# Mutating a minibinder against a CoA-binding domain-containing protein

The target was a CoA-binding domain-containing protein from Candidatus Falkowbacteria.

Target sequence: MRLTKNKIVAVVGASADPEKYGNKILNTLKVKGVKVYPVNPKADCIGGLRVWHSLKELPEKPDIISIVVPPAVSLQIVEQAKELGFDNLWFQPGSFDEQVIKKAESLNLNIEIEACILVAAISL

Starting minibinder: QSEEEELAAMFNQEIEEAERAIAEGSPDVAKEYEELKKDLMKNGPRMFGYEDDYEWDEENKRWRPVQ

Folding the sequences together gives this model.
């Protein structure tokens, strides 16, 4: 799974809080010119971007789903991604546990759990 | 290894990845990686939503679970 400027990224767990990872990922991707969709069920706008309340509402298929929510929520996101045909999941620290990984693998999804998406975004 | 220790290891792994990016990256982005590293050392657990269960160990330059 490789991040490039032509990829479409959904950020599940996007946040308006500038100290949160979901804010830093979103802002860095935006500044680097990546098409990014913030996903958060409780917000309508973050950093001048429209917020989508679920993956199902997205106006187009993302190439990568960045996951910055707790493991219990990540399980739901894994199931939704499979149902919608979104195959590539990039997890942050604290967003997955063994159950989340086993679920995603059992569904034949592509997962990234070692590389930091923010480190990758900075080098774009 | 407890869940808290595993999460602390993940926060510290992010710091290590930022350090590698500083050492291996171009000068053009080194400042951005330095800022990321500072943020992780100052607010790593909070950045990932884990605010009260971790403390910074200044001697060892790492996060650890609160005892």
């Amino acid at each position: 799974m490789r991040l490039t400027k032509n990829k479409i990224v959904a950020v599940v767990g996007a946040s308006a809080d500038p100290e949160k990872y979901g804010n830093k990922i979103l802002n860095t991707l935006k500044v680097k010119g990546v098409k990014v969709y913030p996903v958060n069920p409780k917000a309508d706008c973050i950093g001048g971007l429209r917020v989508w309340h679920s993956l199902k509402e997205l106006p187009e298929k993302p190439d990568i789903i960045s996951i910055v929510v707790p493991p219990a929520v990540s399980l739901q996101i894994v199931e939704q991604a499979k149902e919608l045909g979104f195959d590539n999941l990039w997890f942050q620290p604290g967003s997955f546990d063994e159950q989340v990984i086993k679920k995603a693998e059992s569904l034949n999804l592509n997962i990234e759990i070692e590389a930091c998406i923010l480190v990758a975004a900075i080098s774009l | 290894q407890s869940e808290e220790e595993e999460l602390a290891a993940m926060f510290n792994q992010e710091i290590e990845e930022a350090e590698r990016a500083i050492a291996e990256g171009s000068p053009d982005v080194a400042k951005e990686y330095e800022e990321l590293k500072k943020d992780l050392m100052k607010n790593g657990p909070r950045m990932f939503g884990y605010e009260d269960d971790y403390e910074w160990d200044e001697e060892n330059k790492r996060w650890r679970p609160v005892q």

Nothing was measured in a lab: every structure and outcome came from computational prediction.

## Trial 1: Y50W

Binder Tyr50, in a loop, lay against target Gly94 and hydrogen-bonded to its backbone. Set against the parent sequence, Y50W was predicted to bind far worse. No reliable pose emerged. Tryptophan is bulkier and lacks tyrosine's hydroxyl, so it probably could not make the same close approach.

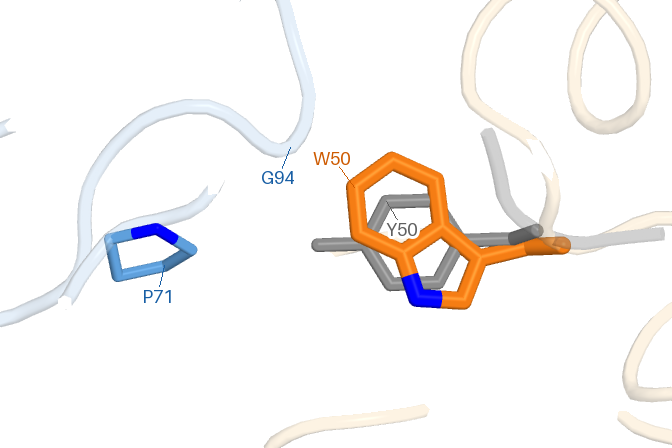
Y50W near target Pro71 and Gly94, with the old side chain gray, the new one orange and target residues blue. Dashes in these pictures mark polar contacts in a single prediction; some don't hold up in repeat predictions, and the text doesn't count them.

## Trial 2: Y33W

Tyr33, on the binder's second helix, touched target Val119 and Ile122 and hydrogen-bonded to the Val119 backbone. The computed verdict on Y33W was a large loss. The complex could not be modelled with confidence, suggesting that another aromatic ring was no substitute for tyrosine's shape and hydroxyl.

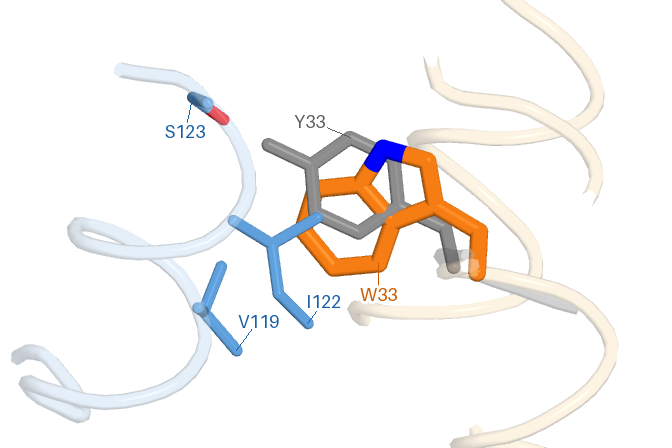
Y33W beside target Val119, Ile122 and Ser123.

## Trial 3: F48W

Binder Phe48, also on the second helix, nestled against target Tyr21, Gln92 and Pro93. Introducing F48W severely impaired predicted binding. The variant had no dependable pose, perhaps because the double ring outgrew a space suited to phenylalanine.

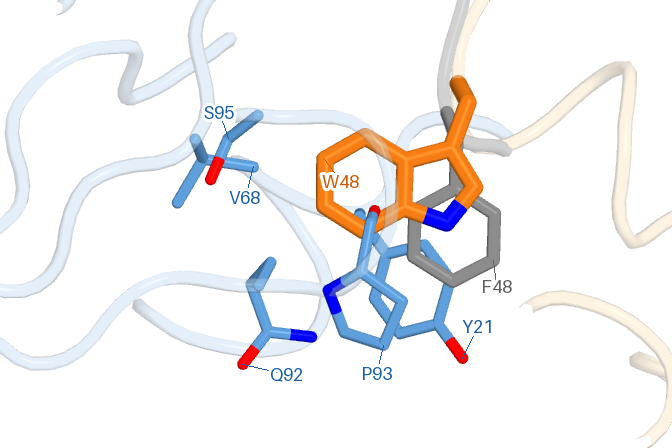
F48W among target Tyr21, Val68, Gln92, Pro93 and Ser95.

## Trial 4: A21G/E32D

Binder Ala21, on the first helix, grazed target Val119, while Glu32, on the second, formed a salt bridge with target Lys32 and touched Ile122. The A21G/E32D variant proved far inferior to the parent sequence in predicted binding. Its placement was uncertain. Glycine can destabilize a helix and aspartate has less reach than glutamate, so either mutation could have been responsible.

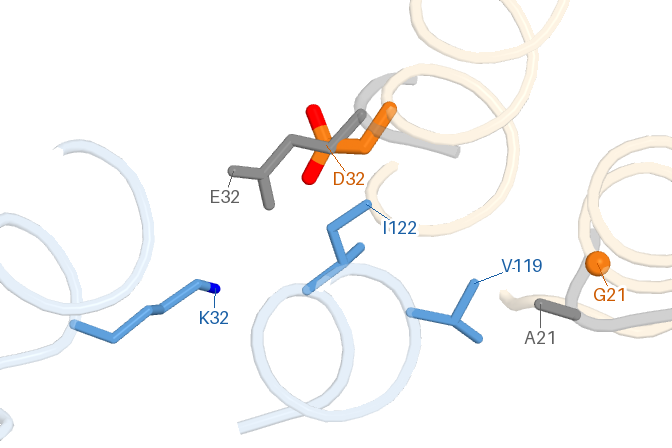
A21G/E32D with target Lys32, Val119 and Ile122.

## Trial 5: E32N

This trial changed only binder Glu32, the partner of target Lys32 and Ile122. For E32N, the prediction was a steep loss. No trustworthy pose was found. Asparagine is neutral and shorter, so it presumably gave up the salt bridge and some packing.

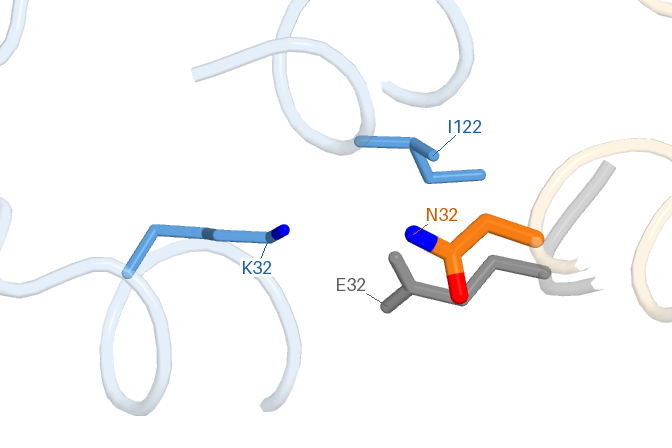
E32N, laid onto the earlier design's pose, near target Lys32 and Ile122.

## Trial 6: E32K/R46Y

Binder Glu32 paired with target Lys32, while Arg46, on the same helix, made salt bridges with target Asp17 and Glu19 and touched Lys20. With E32K/R46Y in place, modelled binding was badly impaired. The binder had no convincing position. Lysine would face a like charge and tyrosine cannot form salt bridges, but their effects were not separated.

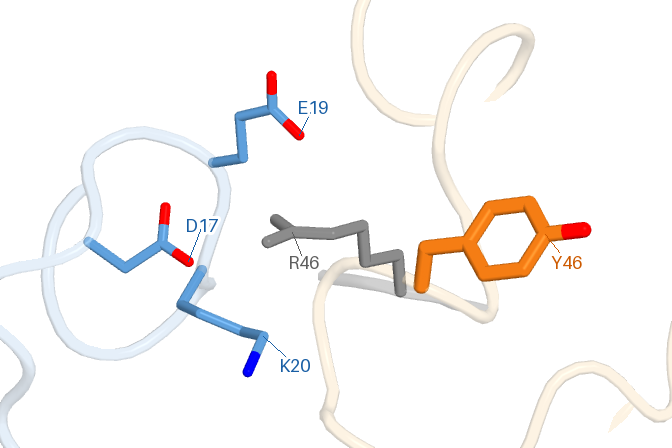
R46Y, laid onto the earlier design's pose, near target Asp17, Glu19 and Lys20.

## Trial 7: M47V

Binder Met47, on the second helix, rested on target Tyr21 and Lys24 and shared a backbone-to-backbone hydrogen bond with Tyr21. Compared with the parent sequence, M47V was expected to bind much more weakly. The model gave no firm pose. Short, branched valine probably lacked methionine's flexible, nonpolar reach.

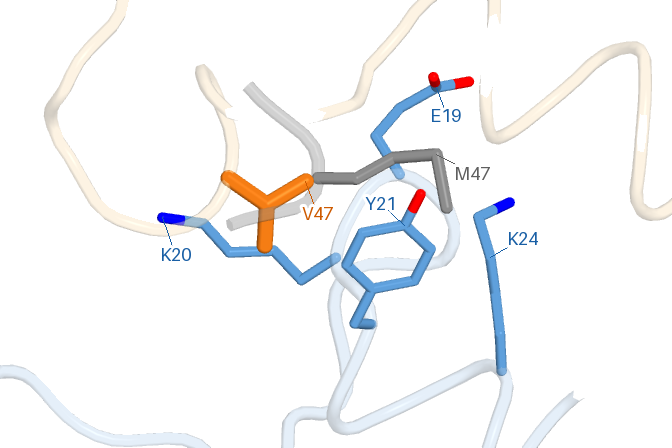
M47V beside target Glu19, Lys20, Tyr21 and Lys24.

## Trial 8: E32I

Binder Glu32 combined a charge pair at target Lys32 with packing on Ile122. E32I registered a large predicted loss. Again the pose was unresolved. Together with the asparagine result, this suggested that neither a neutral polar group nor a hydrophobic one could replace the long acidic side chain.

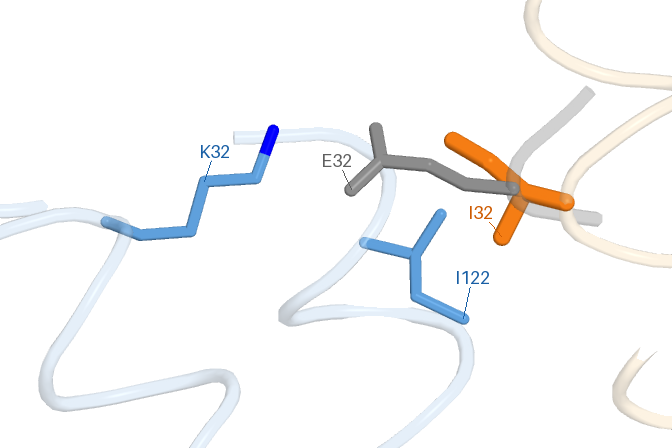
E32I near target Lys32 and Ile122.

## Trial 9: E14Y

Glu14, on the binder's first helix, lay against target Pro93 and Cys116. Introducing E14Y greatly improved predicted binding, and the variant became the parent sequence.

Tyr14 kept both contacts, added target Tyr21 and Ala115, and hydrogen-bonded to the Ala115 backbone. Nearby, binder Leu7 now touched target Pro93 and Gly94, and binder Gln13 bonded to the target's Glu114 backbone. The ring likely filled this largely nonpolar site better than a charged group, while still offering a hydroxyl for hydrogen bonding.

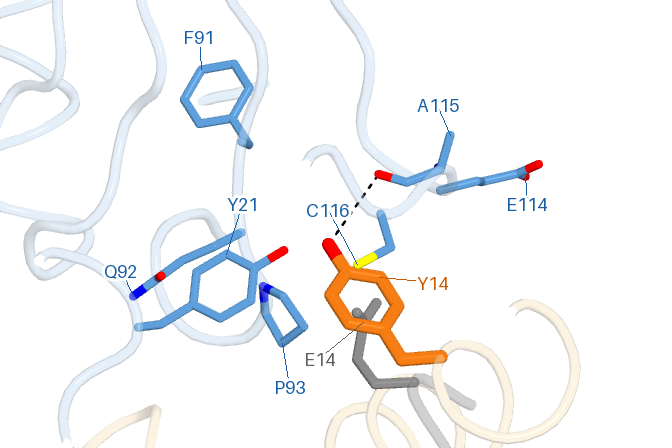
E14Y among target Tyr21, Phe91, Gln92, Pro93, Glu114, Ala115 and Cys116.

## Trial 10: E6L

Binder Glu6, early in the first helix, had no lasting contact with the target. In predicted binding, E6L was about level with the parent sequence, and it was not kept. Leu6 also stayed clear of the target, which probably explained the indifference. Target Gln92 gained a hydrogen bond from binder Tyr14 but lost contact with binder Phe48.

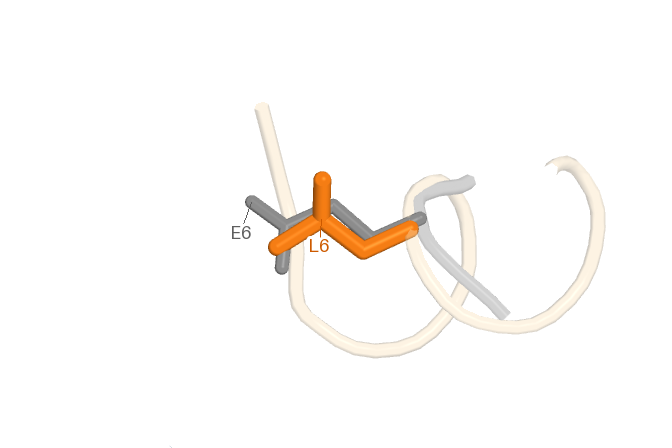
E6L, with no target residue close enough to be drawn.

## Trial 11: M10H/Q13N

On the binder's first helix, Met10 touched target Pro93 and Phe96, while Gln13 lay against target Glu114 and bonded to its backbone. The computed verdict on M10H/Q13N was a gain, making this the new parent sequence.

His10 kept methionine's partners, Asn13 only brushed Glu114, and binder Arg46 gained a backbone hydrogen bond with target Lys20. Histidine's flat ring may have suited the proline and phenylalanine, but the contacts did not clearly explain the gain, and neither mutation was tested alone.

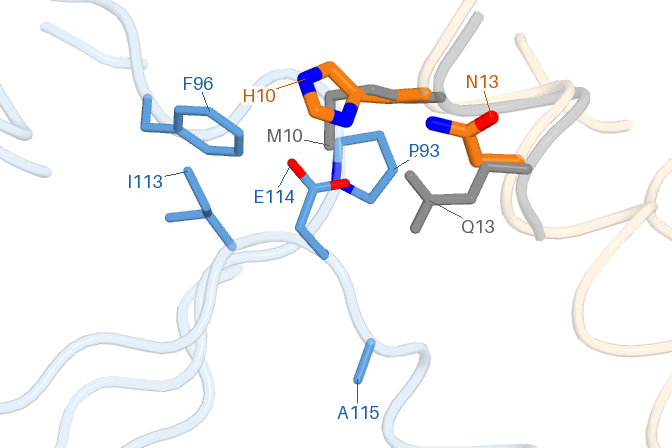
M10H/Q13N near target Pro93, Phe96, Ile113, Glu114 and Ala115.

## Trial 12: E17K/E51L

Binder Glu17, on the first helix, touched target Ala115, Cys116 and Val119 and hydrogen-bonded to the Cys116 backbone; the binder's loop residue Glu51 skimmed target Lys20. Adding E17K/E51L sharply impaired predicted binding. No credible pose remained. Lysine cannot accept a hydrogen bond as glutamate does, a plausible cause, although E51L may have contributed.

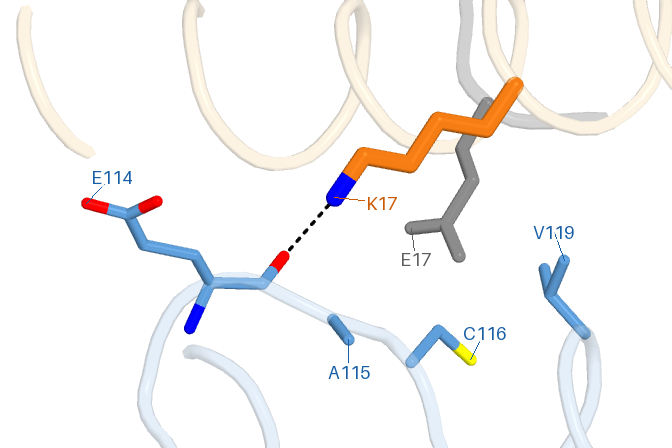
E17K beside target Glu114, Ala115, Cys116 and Val119.

## Trial 13: L36N

Leu36, on the binder's second helix, sat against target Leu118, Val119 and Ile122. Next to the parent sequence, L36N was predicted to be a far poorer binder.

Asn36 still reached Leu118 and Ile122 but not Val119. Binder Tyr14 also lost its bond to target Ala115, and binder Val29 its contact with Ile122. A polar amide was probably costly to bury against this hydrophobic patch.

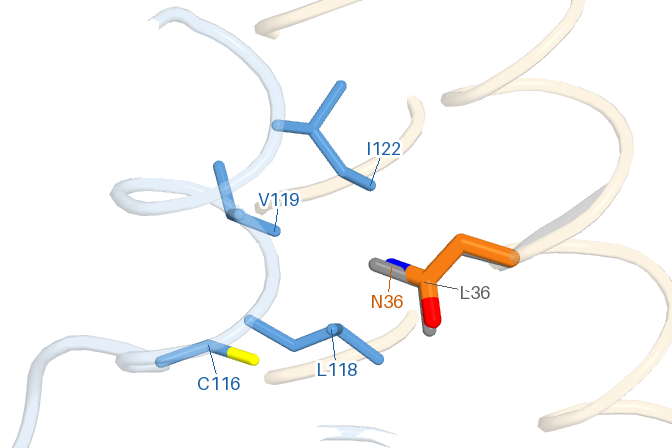
L36N facing target Cys116, Leu118, Val119 and Ile122.

## Trial 14: Y14K/F48Y

Binder Tyr14 and Phe48 both touched target Tyr21 and Pro93, with Tyr14 also reaching Ala115 and Cys116, and Phe48 reaching Gln92. Y14K/F48Y came out as a heavy computed loss. Its docking was too uncertain to interpret. A charge at position 14 or an extra hydroxyl at 48 could each have disturbed this shared site.

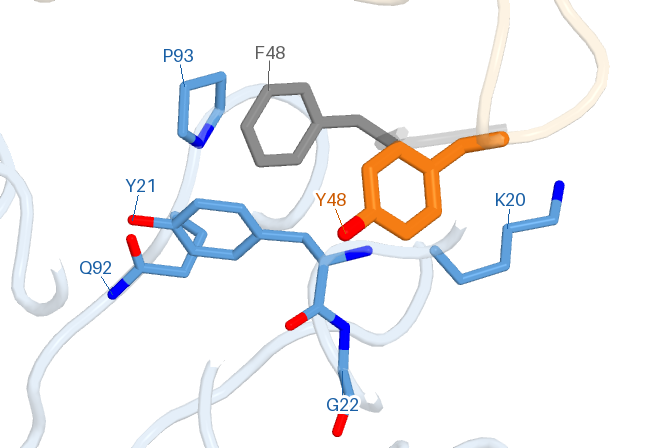
F48Y, laid onto the earlier design's pose, near target Lys20, Tyr21, Gly22, Gln92 and Pro93.

## Trial 15: Y14Q/V29K

Binder Tyr14 spanned target Tyr21, Pro93, Ala115 and Cys116, while Val29, in a binder loop, touched target Ile122. Once Y14Q/V29K was introduced, predicted binding fell.

Gln14 retained Pro93 and Cys116 and hydrogen-bonded to target Tyr21 and the Glu114 backbone. Lys29 touched target Ile122 and Ser123 but came close to the like-charged Lys32, and binder Tyr33 lost its bond to target Val119. Lost ring packing, repulsion or both may have outweighed the new hydrogen bonds.

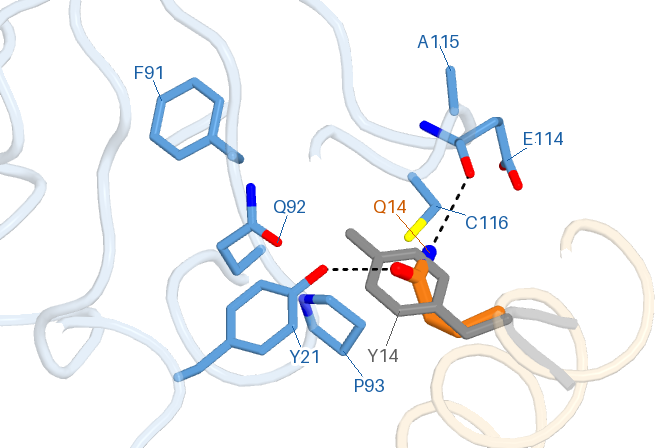
Y14Q among target Tyr21, Phe91, Gln92, Pro93, Glu114, Ala115 and Cys116.

## Trial 16: A18Y/Y33M

Binder Ala18, on the first helix, made only glancing contact with target Val119. Binder Tyr33 touched Val119 and Ile122 and, in this parent sequence, bonded to the backbones of Val119 and Ser123. Against that design, A18Y/Y33M was far inferior in modelled binding.

Tyr18 hydrogen-bonded to target Tyr21 and touched Cys116 and Val119. Met33 kept the packing but neither hydrogen bond, and binder Tyr14 lost its bond to target Ala115. The missing hydroxyl at 33 or crowding by Tyr18 could have been to blame.

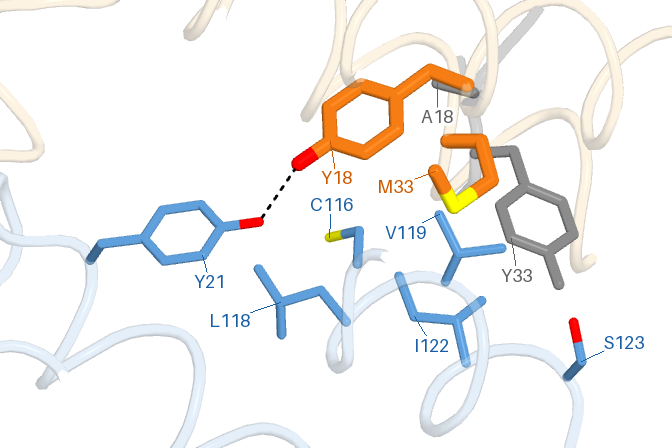
A18Y/Y33M with target Tyr21, Cys116, Leu118, Val119, Ile122 and Ser123.

## Trial 17: F48E

Binder Phe48 occupied the site formed by target Tyr21, Gln92 and Pro93. The prediction for F48E was a major loss.

Glu48 traded that packing for a salt bridge with target Lys20. Binder Phe11, Asp39 and Gly44 picked up contacts, but binder Tyr14 lost its hold on target Tyr21 and its bond to Ala115, and binder Leu7 left target Gly94. An exposed charge pair apparently could not replace a well-fitted ring.

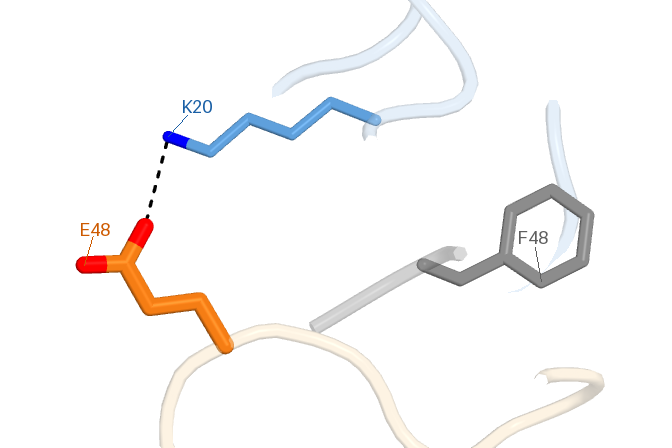
F48E near target Lys20, with the old binder laid onto the new pose.

## Trial 18: M47E

Binder Met47 lay across target Tyr21 and Lys24, with its backbone bonded to Tyr21. Bringing in M47E greatly weakened predicted binding.

Glu47 touched target Lys20 and Tyr21 and bonded to the Tyr21 backbone, but lost Lys24. Despite new contacts from binder Phe11, Asp39 and Gly44, binder Tyr14 lost its packing on target Tyr21, and binder Glu17 on Ala115 and Cys116. As with valine, the site seemed to need a long nonpolar chain, even with lysines nearby.

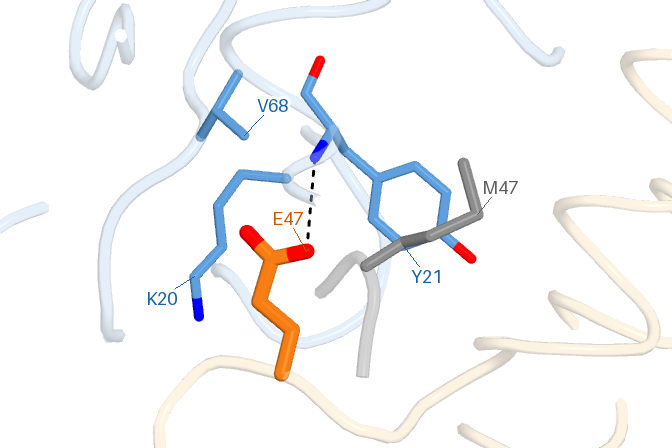
M47E near target Lys20, Tyr21 and Val68, with the old binder laid onto the new pose.

## The final design and what the predictions favored

The best design carried M10H/Q13N/E14Y. It had a confidently modelled interface and was predicted to bind far better than the starting minibinder.

Final sequence: QSEEEELAAHFNNYIEEAERAIAEGSPDVAKEYEELKKDLMKNGPRMFGYEDDYEWDEENKRWRPVQ

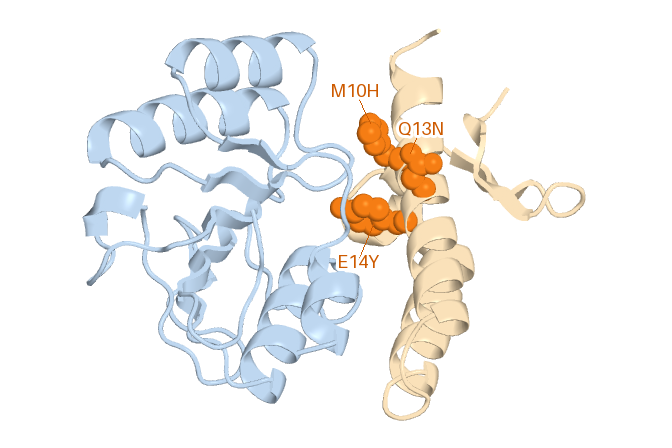
The final complex, with the target pale blue, the binder pale orange and side chains that differ from the start as orange spheres.

Around target Tyr21 and Pro93, the predictions favored tyrosine at binder position 14, phenylalanine at 48 and methionine at 47, with Tyr50 bonding to the target's Gly94 backbone. Binder His10 and Asn13 were favored as a pair.

Along the target's Leu118, Val119 and Ile122, they favored hydrophobic Leu36 and hydrogen-bonding Tyr33 on the binder, plus Glu32 opposite target Lys32. Binder Glu17 and Arg46 also looked worth keeping, though each was only replaced alongside another mutation.

The changes to avoid, according to the predictions, were tryptophan at binder positions 33, 48 or 50, polar or charged groups at 36, 47 or 48, a short branched residue at 47, and removal of the acid at 32.